# An antibody Fv against a nucleotidyltransferase domain protein

The target is a nucleotidyltransferase domain-containing protein from the FCB group of bacteria. Its binding site is largely helical, mixing charged side chains with small or aliphatic ones. All structures and binding effects here are computed predictions, and none is a laboratory measurement.

Target sequence: MIMTTNDRILDMVDKLGDVPDDMQRDLARGVAILKEAGCQQVYVFGSIAEGHVRPDSDIDFAVRGCPAKLFFKLQGRLLVELRRSADLIDLDADPDLAAFLEREAAMIHVD

Starting Fv: VH: QVQLVESGGGLVKPGGSLRLSCAASGFTISDYLMTWIRQAPGQGLEWVSYINVFDGETYYADSVKGRFTISRDNAKNSLFLQMNSLRVEDTAVYYCARYDKDTDTYVWGQGTTVTVSS VL: DIQMTQSPSSLSASVGDRVTITCRASQSIINFLNWYQQKPGKAPKLLIYAASSLESGVPSRFSGSGSGTDFTLTISSLQPEDFATYYCQQSLSNSPITFGQGTRLEIK

Modelled complex:
Amino acid sequence: MIMTTNDRILDMVDKLGDVPDDMQRDLARGVAILKEAGCQQVYVFGSIAEGHVRPDSDIDFAVRGCPAKLFFKLQGRLLVELRRSADLIDLDADPDLAAFLEREAAMIHVD
Amino acid sequence: QVQLVESGGGLVKPGGSLRLSCAASGFTISDYLMTWIRQAPGQGLEWVSYINVFDGETYYADSVKGRFTISRDNAKNSLFLQMNSLRVEDTAVYYCARYDKDTDTYVWGQGTTVTVSS
Amino acid sequence: DIQMTQSPSSLSASVGDRVTITCRASQSIINFLNWYQQKPGKAPKLLIYAASSLESGVPSRFSGSGSGTDFTLTISSLQPEDFATYYCQQSLSNSPITFGQGTRLEIK
Repeated sequence: MIMTTNDRILDMVDKLGDVPDDMQRDLARGVAILKEAGCQQVYVFGSIAEGHVRPDSDIDFAVRGCPAKLFFKLQGRLLVELRRSADLIDLDADPDLAAFLEREAAMIHVD
Repeated sequence: QVQLVESGGGLVKPGGSLRLSCAASGFTISDYLMTWIRQAPGQGLEWVSYINVFDGETYYADSVKGRFTISRDNAKNSLFLQMNSLRVEDTAVYYCARYDKDTDTYVWGQGTTVTVSS
Repeated sequence: DIQMTQSPSSLSASVGDRVTITCRASQSIINFLNWYQQKPGKAPKLLIYAASSLESGVPSRFSGSGSGTDFTLTISSLQPEDFATYYCQQSLSNSPITFGQGTRLEIK
């Protein structure tokens, strides 16, 4: 069975436990925004990937295969459409960071 | 007292143009994601376009891309839809709507009717 | 795009009946689902948001249930003012927002 984007998010939320309601909503909406723009792979990193979710934690998104011309536009969409603060990094623009996050298993594939 | 009032609808021949307006009151239009939704006679609801608050980026349904332009005038607290190269299938009631991210819902205007007919 | 499929397309019922309308999303939308009522010549009116939350001023005979891909709107005892067309709408994506094709509820 192929896991959908929201199946992956729900599985991650189950494993983390006490995830704030607005964070679960923002994870789903953030991934939808990034996939709709044509980003091929979407990940979370930071406190969520490390399992250290606080009530006020930001969401740290990372993407691959995202049209580079849309990156600033996508940051703006996340700002407007999410309730929670979110950061966005382009793994294609920073291959050293991408290699580090993959090597350290420090990001979770959510799409 | 949030209110959206659409205007500018009418009868137009295929190939013609119309400009729809949506006057907002009770809130500042530049603070919200704003959208146009339409409904053809006897048909369902179809998204047309939206405009992003942050940098004013615009998005369009494939059926209207290249023909319609969404815009806003913050000084007039108004949203617009410029419709060019109109087709018979563009005949619909056009609704202006404001997105509320606290509930993931929309506040709707009462609509304005566009009829494209020979 | 997230496709929304409503069932049935139309329904005849009598005052006092219990009515159910279903909506299915082409992919999981968690609880990002709204229900609207629309009467002729009027804008859609929000009934239910977040799959099961009743909008202020909406009678308690309306209820929503479901999550993931399958959702249900229920009217527990149909009233004369409930004859209308009903739409589901996914609210996970704003571009595009997508709606079910509608269910026309008619008096029997």

The site comprises N6, a stretch from R25 to E36, and another from F72 to R83. Target residues carry no prefix, while H: and L: mark the binder's heavy and light chains, each numbered sequentially. Every mutant is made from, and compared with, the parent, meaning the best design so far.

## The surface around R77 and E81

H:N52Y, within CDR-H2, is predicted to favor binding. The asparagine only grazes the target, whereas tyrosine lies against R77, V80 and E81 and hydrogen-bonds to E81. Its reach appears to outweigh the loss of the hydrogen bonds from H:Y50. This mutant becomes the parent.

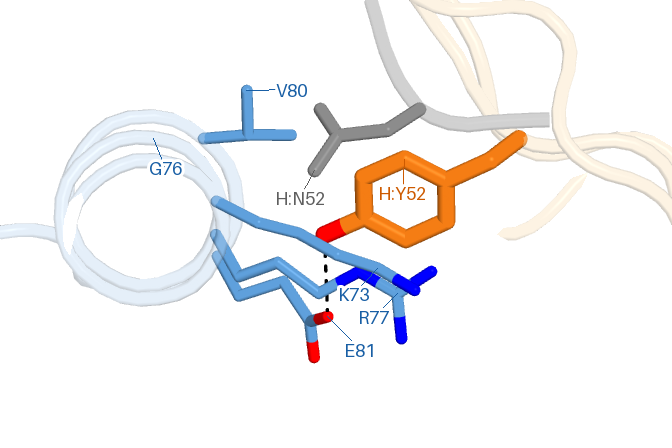
H:N52Y near K73, G76, R77, V80 and E81, with the old side chain gray, the new one orange and target residues blue. In every panel, a dashed line is a polar contact in that particular model; the discussion ignores those that don't recur across predictions.

Given L:N94L and L:S95I in CDR-L3, the model expects improved binding. Polar residues with little contact give way to a leucine against R29 and E81 and an isoleucine against R77. Long charged side chains have hydrocarbon stems, which probably suit these aliphatic partners. Both mutations are carried forward, their separate shares unknown.

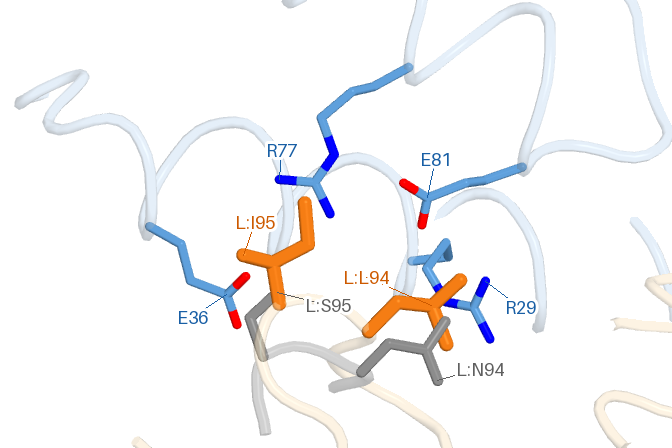
L:N94L and L:S95I with R29, E36, R77 and E81.

The binder is altered by L:F32Y and L:L94A. Its predicted grip is greatly loosened, and no reliable complex emerges. In the parent, L:F32 rests on R25 and A28, and L:L94 on R29 and E81. The added hydroxyl, the shortened side chain or both could be responsible.

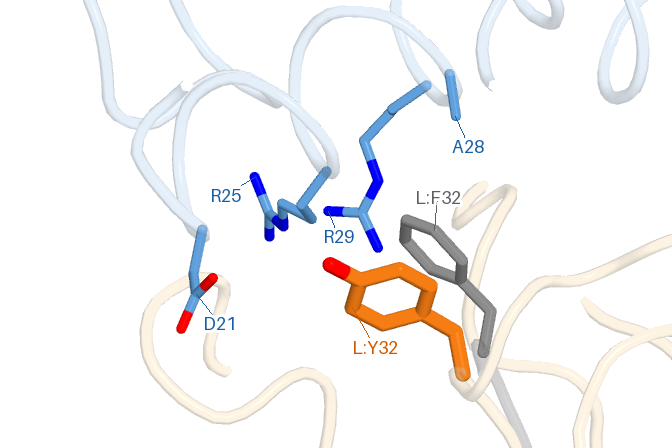
L:F32Y beside D21, R25, A28 and R29.

## CDR-H2 against V80

As a result of the reversion H:Y52N, predicted affinity is lost. Asparagine again only skims the helix, and H:F54 loses contact with V80. H:Y50 regains its hydrogen bond to E81, but in this parent that seems too little to replace the ring.

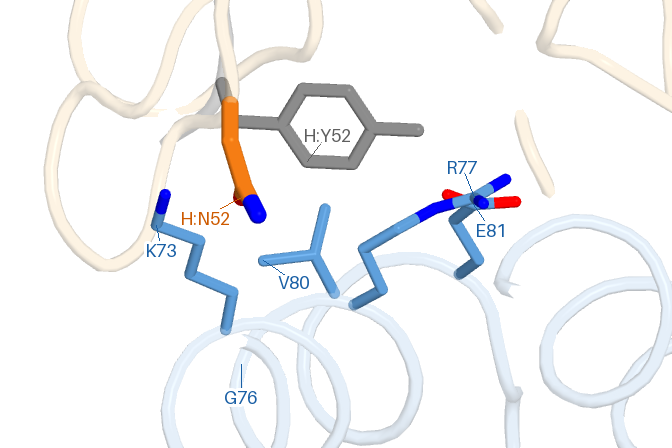
H:Y52N with K73, G76, R77, V80 and E81.

H:F54Y renders the binder about as sticky as before in the model. Either ring covers L79 and V80, and the hydroxyl finds no partner, suggesting that the shared aromatic surface does the work. The parent keeps phenylalanine.

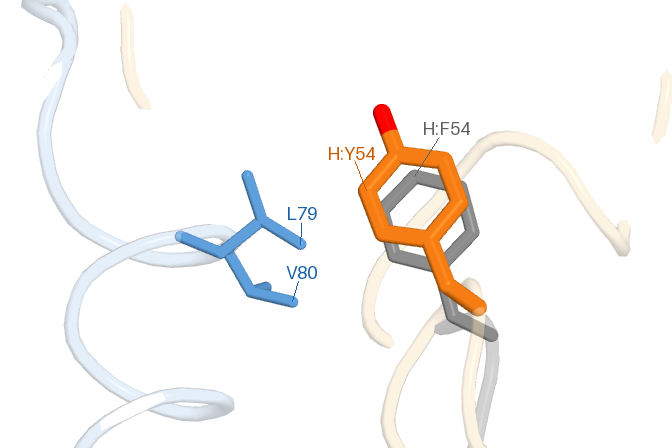
H:F54Y beside L79 and V80.

## The charged contacts and their neighbors

H:D104I with L:I30V, set against the parent, leaves the predicted advantage with the parent. H:D104 in CDR-H3 forms salt bridges with R25, R29 and R83, while isoleucine merely leans on R29. The shorter L:V30 also draws back from N6. Removing an acid from among arginines is the likelier cost, though it is not tested alone.

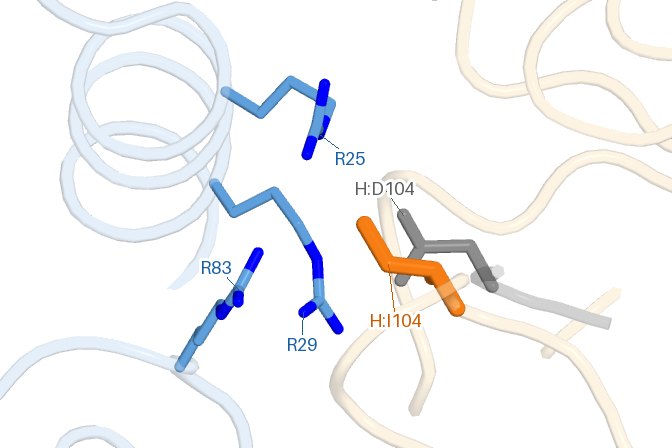
H:D104I among R25, R29 and R83.

H:K101E and L:S93G together disfavor binding in the prediction. Glutamate keeps the main-chain bonds to R25 and R83 but loses lysine's hydrogen bonds to the backbone of V80 and L82. Carbonyls at a helix end welcome an ammonium group, and a carboxylate cannot donate to them. Glycine, meanwhile, gives up the serine's hydrogen bond to E36.

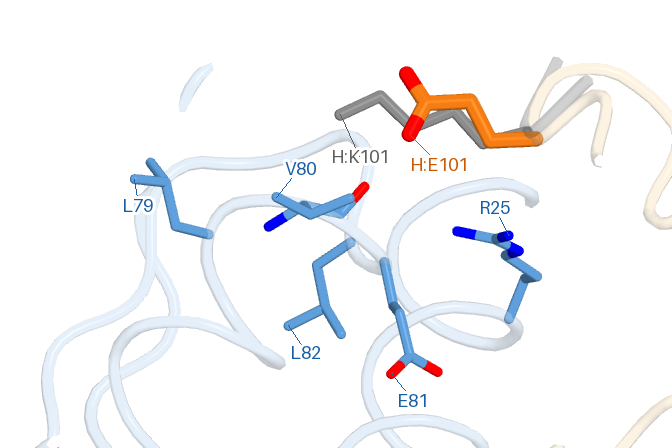
H:K101E with R25 and L79 through L82.

Given H:Y52L and H:K101D, the model expects greatly diminished binding and cannot place the Fv with confidence. Leucine lacks the hydroxyl that bonds to E81, and aspartate, like glutamate, cannot donate to the carbonyls of V80 and L82. Either loss may contribute.

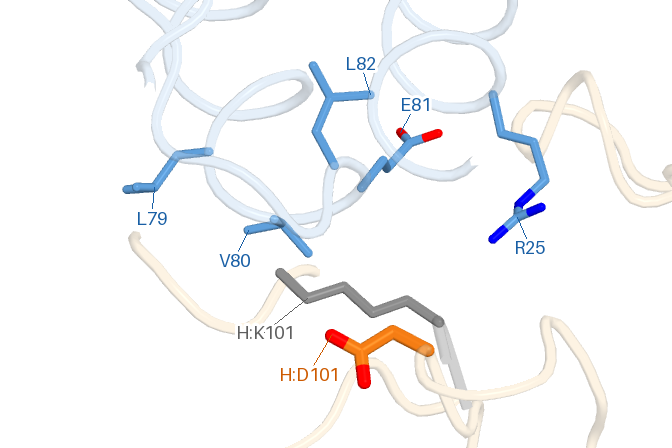
H:K101D with R25 and L79 through L82.

The binder is altered by H:F54K and H:E57K. Its computed grip is much weakened, with no dependable binding mode. The first mutation removes the ring from L79 and V80, and the second replaces the salt-bridge partner of K73 with a like charge. Added positive charge plausibly suits this already basic helix poorly.

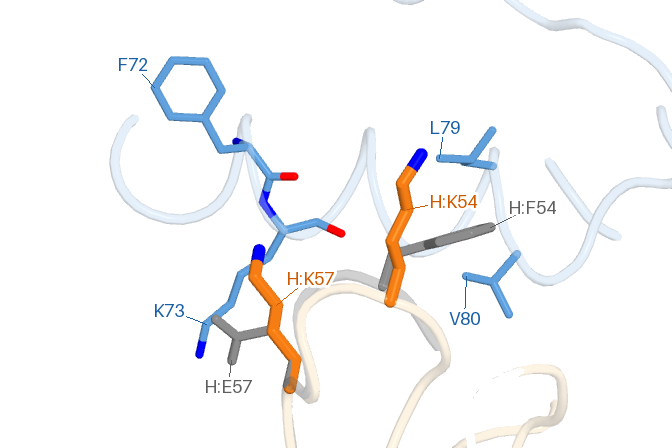
H:F54K and H:E57K, laid onto the parent's pose, near F72, K73, L79 and V80.

## Where CDR-H2 meets CDR-L3

As a result of H:Y59D and L:S93N, modelled affinity falls. H:Y59 lies against R77, but aspartate makes no lasting contact despite its complementary charge. Asparagine loses the serine's bond to E36 and only brushes A32. L:I95 also slips off R77.

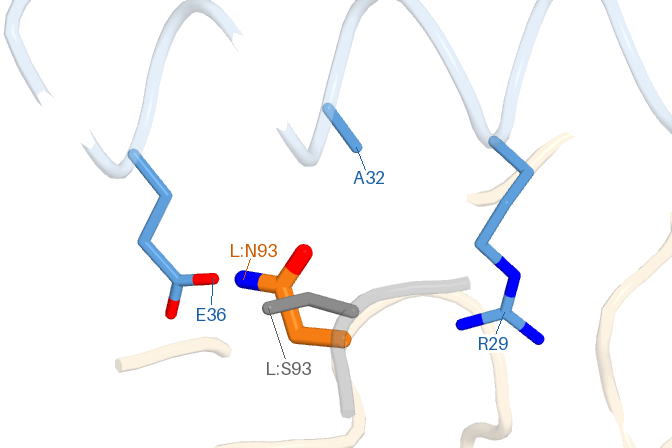
L:S93N near R29, A32 and E36.

H:Y59I alone renders the binder less sticky in the model. Like aspartate, isoleucine fails to hold R77, and H:F54 loses V80. Neither charge nor hydrophobicity seems sufficient here, so the position probably needs the reach and flat face of a ring.

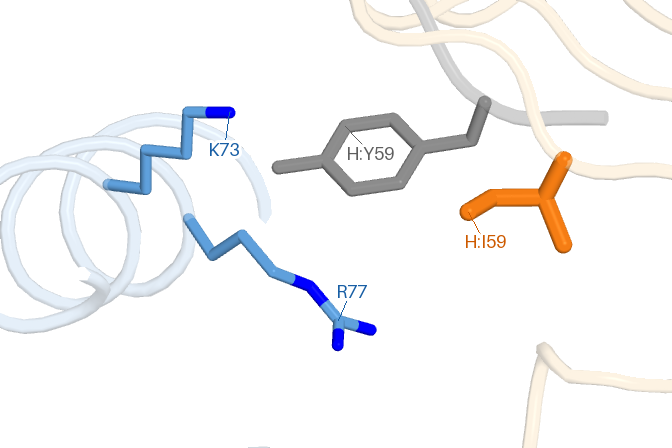
H:Y59I with K73 and R77.

H:Y52V with H:E57Y, compared with the parent, gives the parent a large predicted advantage. Valine retains R77 but loses V80 and E81. The new tyrosine forfeits the salt bridge to K73 and scarcely reaches L70. Packing by H:F54, L:I30 and L:F32 also thins, suggesting a disturbance across the interface.

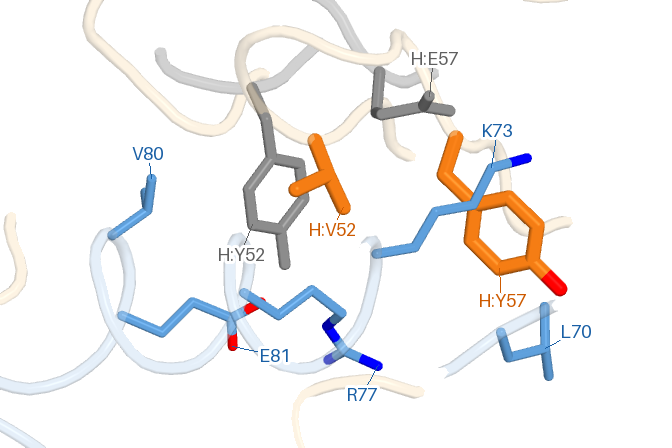
H:Y52V and H:E57Y with L70, K73, R77, V80 and E81.

L:S93F and L:L94F, within CDR-L3, are predicted to disfavor binding strongly. L:F93 trades the hydrogen bond to E36 for contact with A32, and L:F94 keeps R29 but loses E81. CDR-H2 loses some packing on L79 and V80 too, as though the adjacent rings were too bulky for the Fv to seat fully.

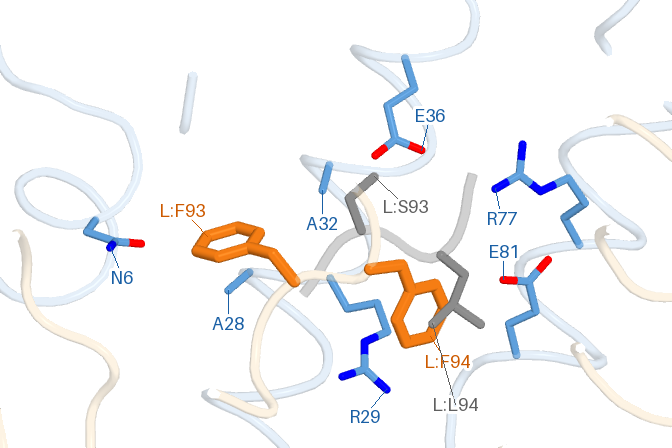
L:S93F and L:L94F with R29, A32, E36, R77 and E81.

Given H:Y52I and L:L94A, the model expects far poorer binding and finds no convincing complex. Both original residues contact E81, so shrinking them together may strip its cover from either side. L:L94A has now failed with different partners, which casts suspicion on it without isolating it.

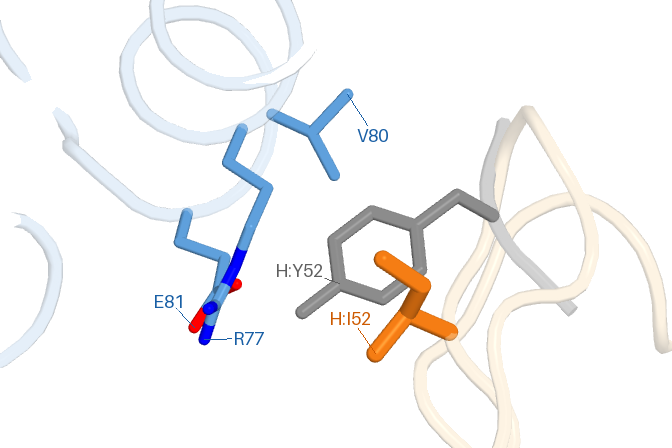
H:Y52I beside R77, V80 and E81.

## CDR-L1 and the heavy-chain loops

The binder is altered by H:V53P and L:I30V. Its predicted grip is thereby tightened, and both mutations enter the parent. Proline keeps valine's contact with V80, L:V30 keeps that with N6, and L:F32 gains R29. The contacts explain little of the gain. Proline may stiffen CDR-H2, but that is conjecture, and L:I30V also appeared in a weaker mutant.

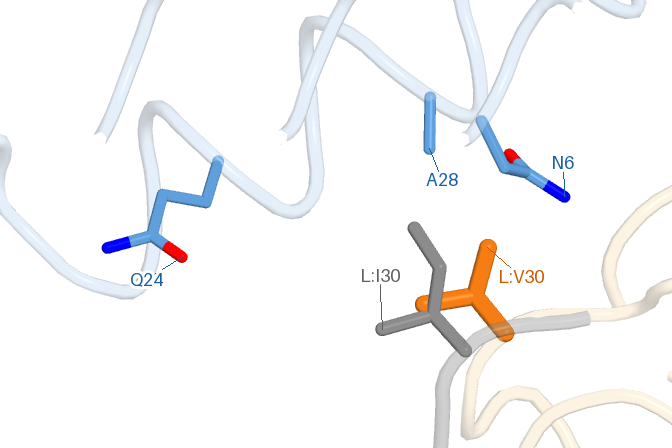
L:I30V near N6, Q24 and A28.

As a result of H:Y52N and L:N31D, predicted affinity is gained, and this mutant becomes the parent. L:N31 has no stable contact, but aspartate forms a salt bridge with R25. H:N52 now bonds to the backbone of G76 and touches V80, while H:Y50 takes over E81.

The same reversion was unfavorable alone in an earlier parent. The new salt bridge may pay for it, or the neighboring H:P53 may position asparagine better, and these mutants cannot tell which.

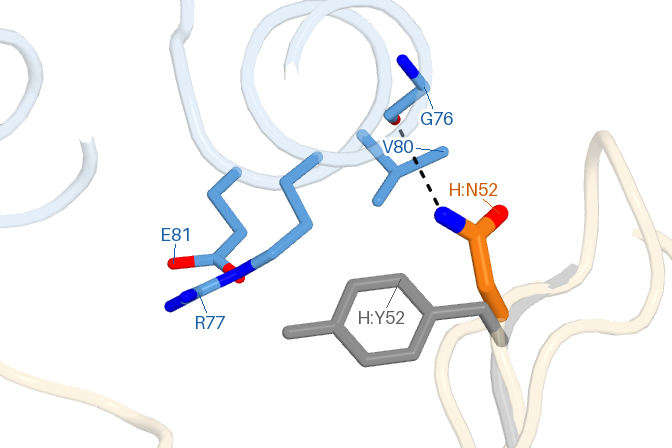
H:Y52N with G76, R77, V80 and E81.

H:L33K and L:L94M render the binder less sticky in the model. Lysine turns a marginal contact into a salt bridge with E81, but H:Y50 loses its packing there. Methionine touches R29 and E81 just as leucine does. The cost of burying lysine or ordering the flexible methionine may exceed what the ion pair returns.

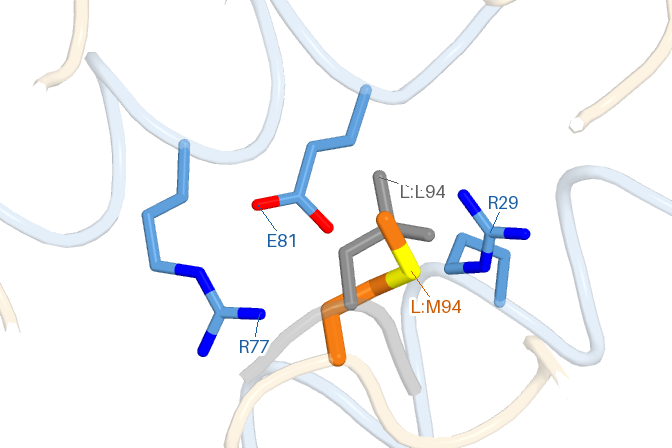
L:L94M with R29, R77 and E81.

L:S28V with L:L92N, set against the parent, is a predicted near tie. Valine drops the serine's side-chain hydrogen bond to N6 but keeps the main-chain bond and the packing. Asparagine only grazes A28, R29 and A32, which leucine covers. The thinner contacts do not explain the unchanged outcome, and the parent stays.

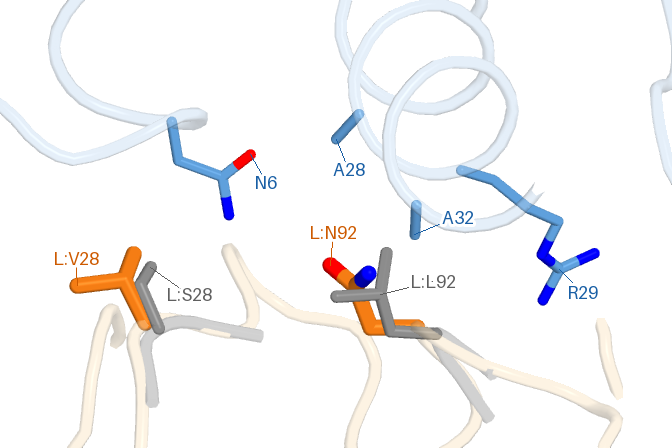
L:S28V and L:L92N with N6, A28, R29 and A32.

## The whole interface

The best design carries H:V53P, L:I30V, L:N31D, L:N94L and L:S95I, with H:N52 restored. It is predicted to bind far better than the starting Fv, through a confidently modelled interface.

Final Fv: VH: QVQLVESGGGLVKPGGSLRLSCAASGFTISDYLMTWIRQAPGQGLEWVSYINPFDGETYYADSVKGRFTISRDNAKNSLFLQMNSLRVEDTAVYYCARYDKDTDTYVWGQGTTVTVSS VL: DIQMTQSPSSLSASVGDRVTITCRASQSIVDFLNWYQQKPGKAPKLLIYAASSLESGVPSRFSGSGSGTDFTLTISSLQPEDFATYYCQQSLSLIPITFGQGTRLEIK

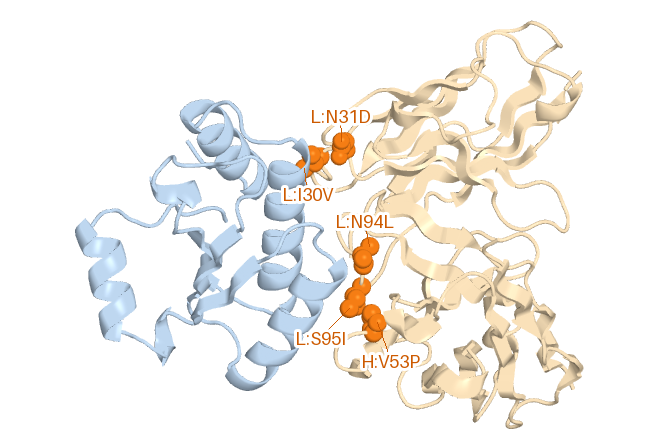
The final complex, with the target pale blue, the binder pale orange and side chains that differ from the start as orange spheres.

## What the target asks of a binder

The predictions favor acids facing the basic residues: H:D104 at R25 and R29, L:D31 at R25, and H:E57 at K73. They favor lysine at H:101 for the backbone carbonyls around L82, and a small hydrogen-bonding serine at L:93 for E36.

Between these polar anchors, the model prefers well-fitted packing. H:Y59 and L:I95 cover R77, L:L94 spans R29 and E81, and L:F32 rests on R25 and R29. Phenylalanine or tyrosine serves at H:54 against L79, beside H:P53 on V80. A tyrosine hydrogen bond to E81 recurs, from either H:52 or H:50. Whether H:52 is better as tyrosine or asparagine may depend on its neighbors, while L:28 and L:92 appear tolerant.

The predictions argue against reversing the charge at H:57 or H:101, removing the acid at H:104, placing aliphatic residues at H:52 or H:59, shrinking L:94 to alanine, and crowding L:93 and L:94 with rings. Most of these lessons come from paired mutations, so they are firmer for the combinations than for any single residue.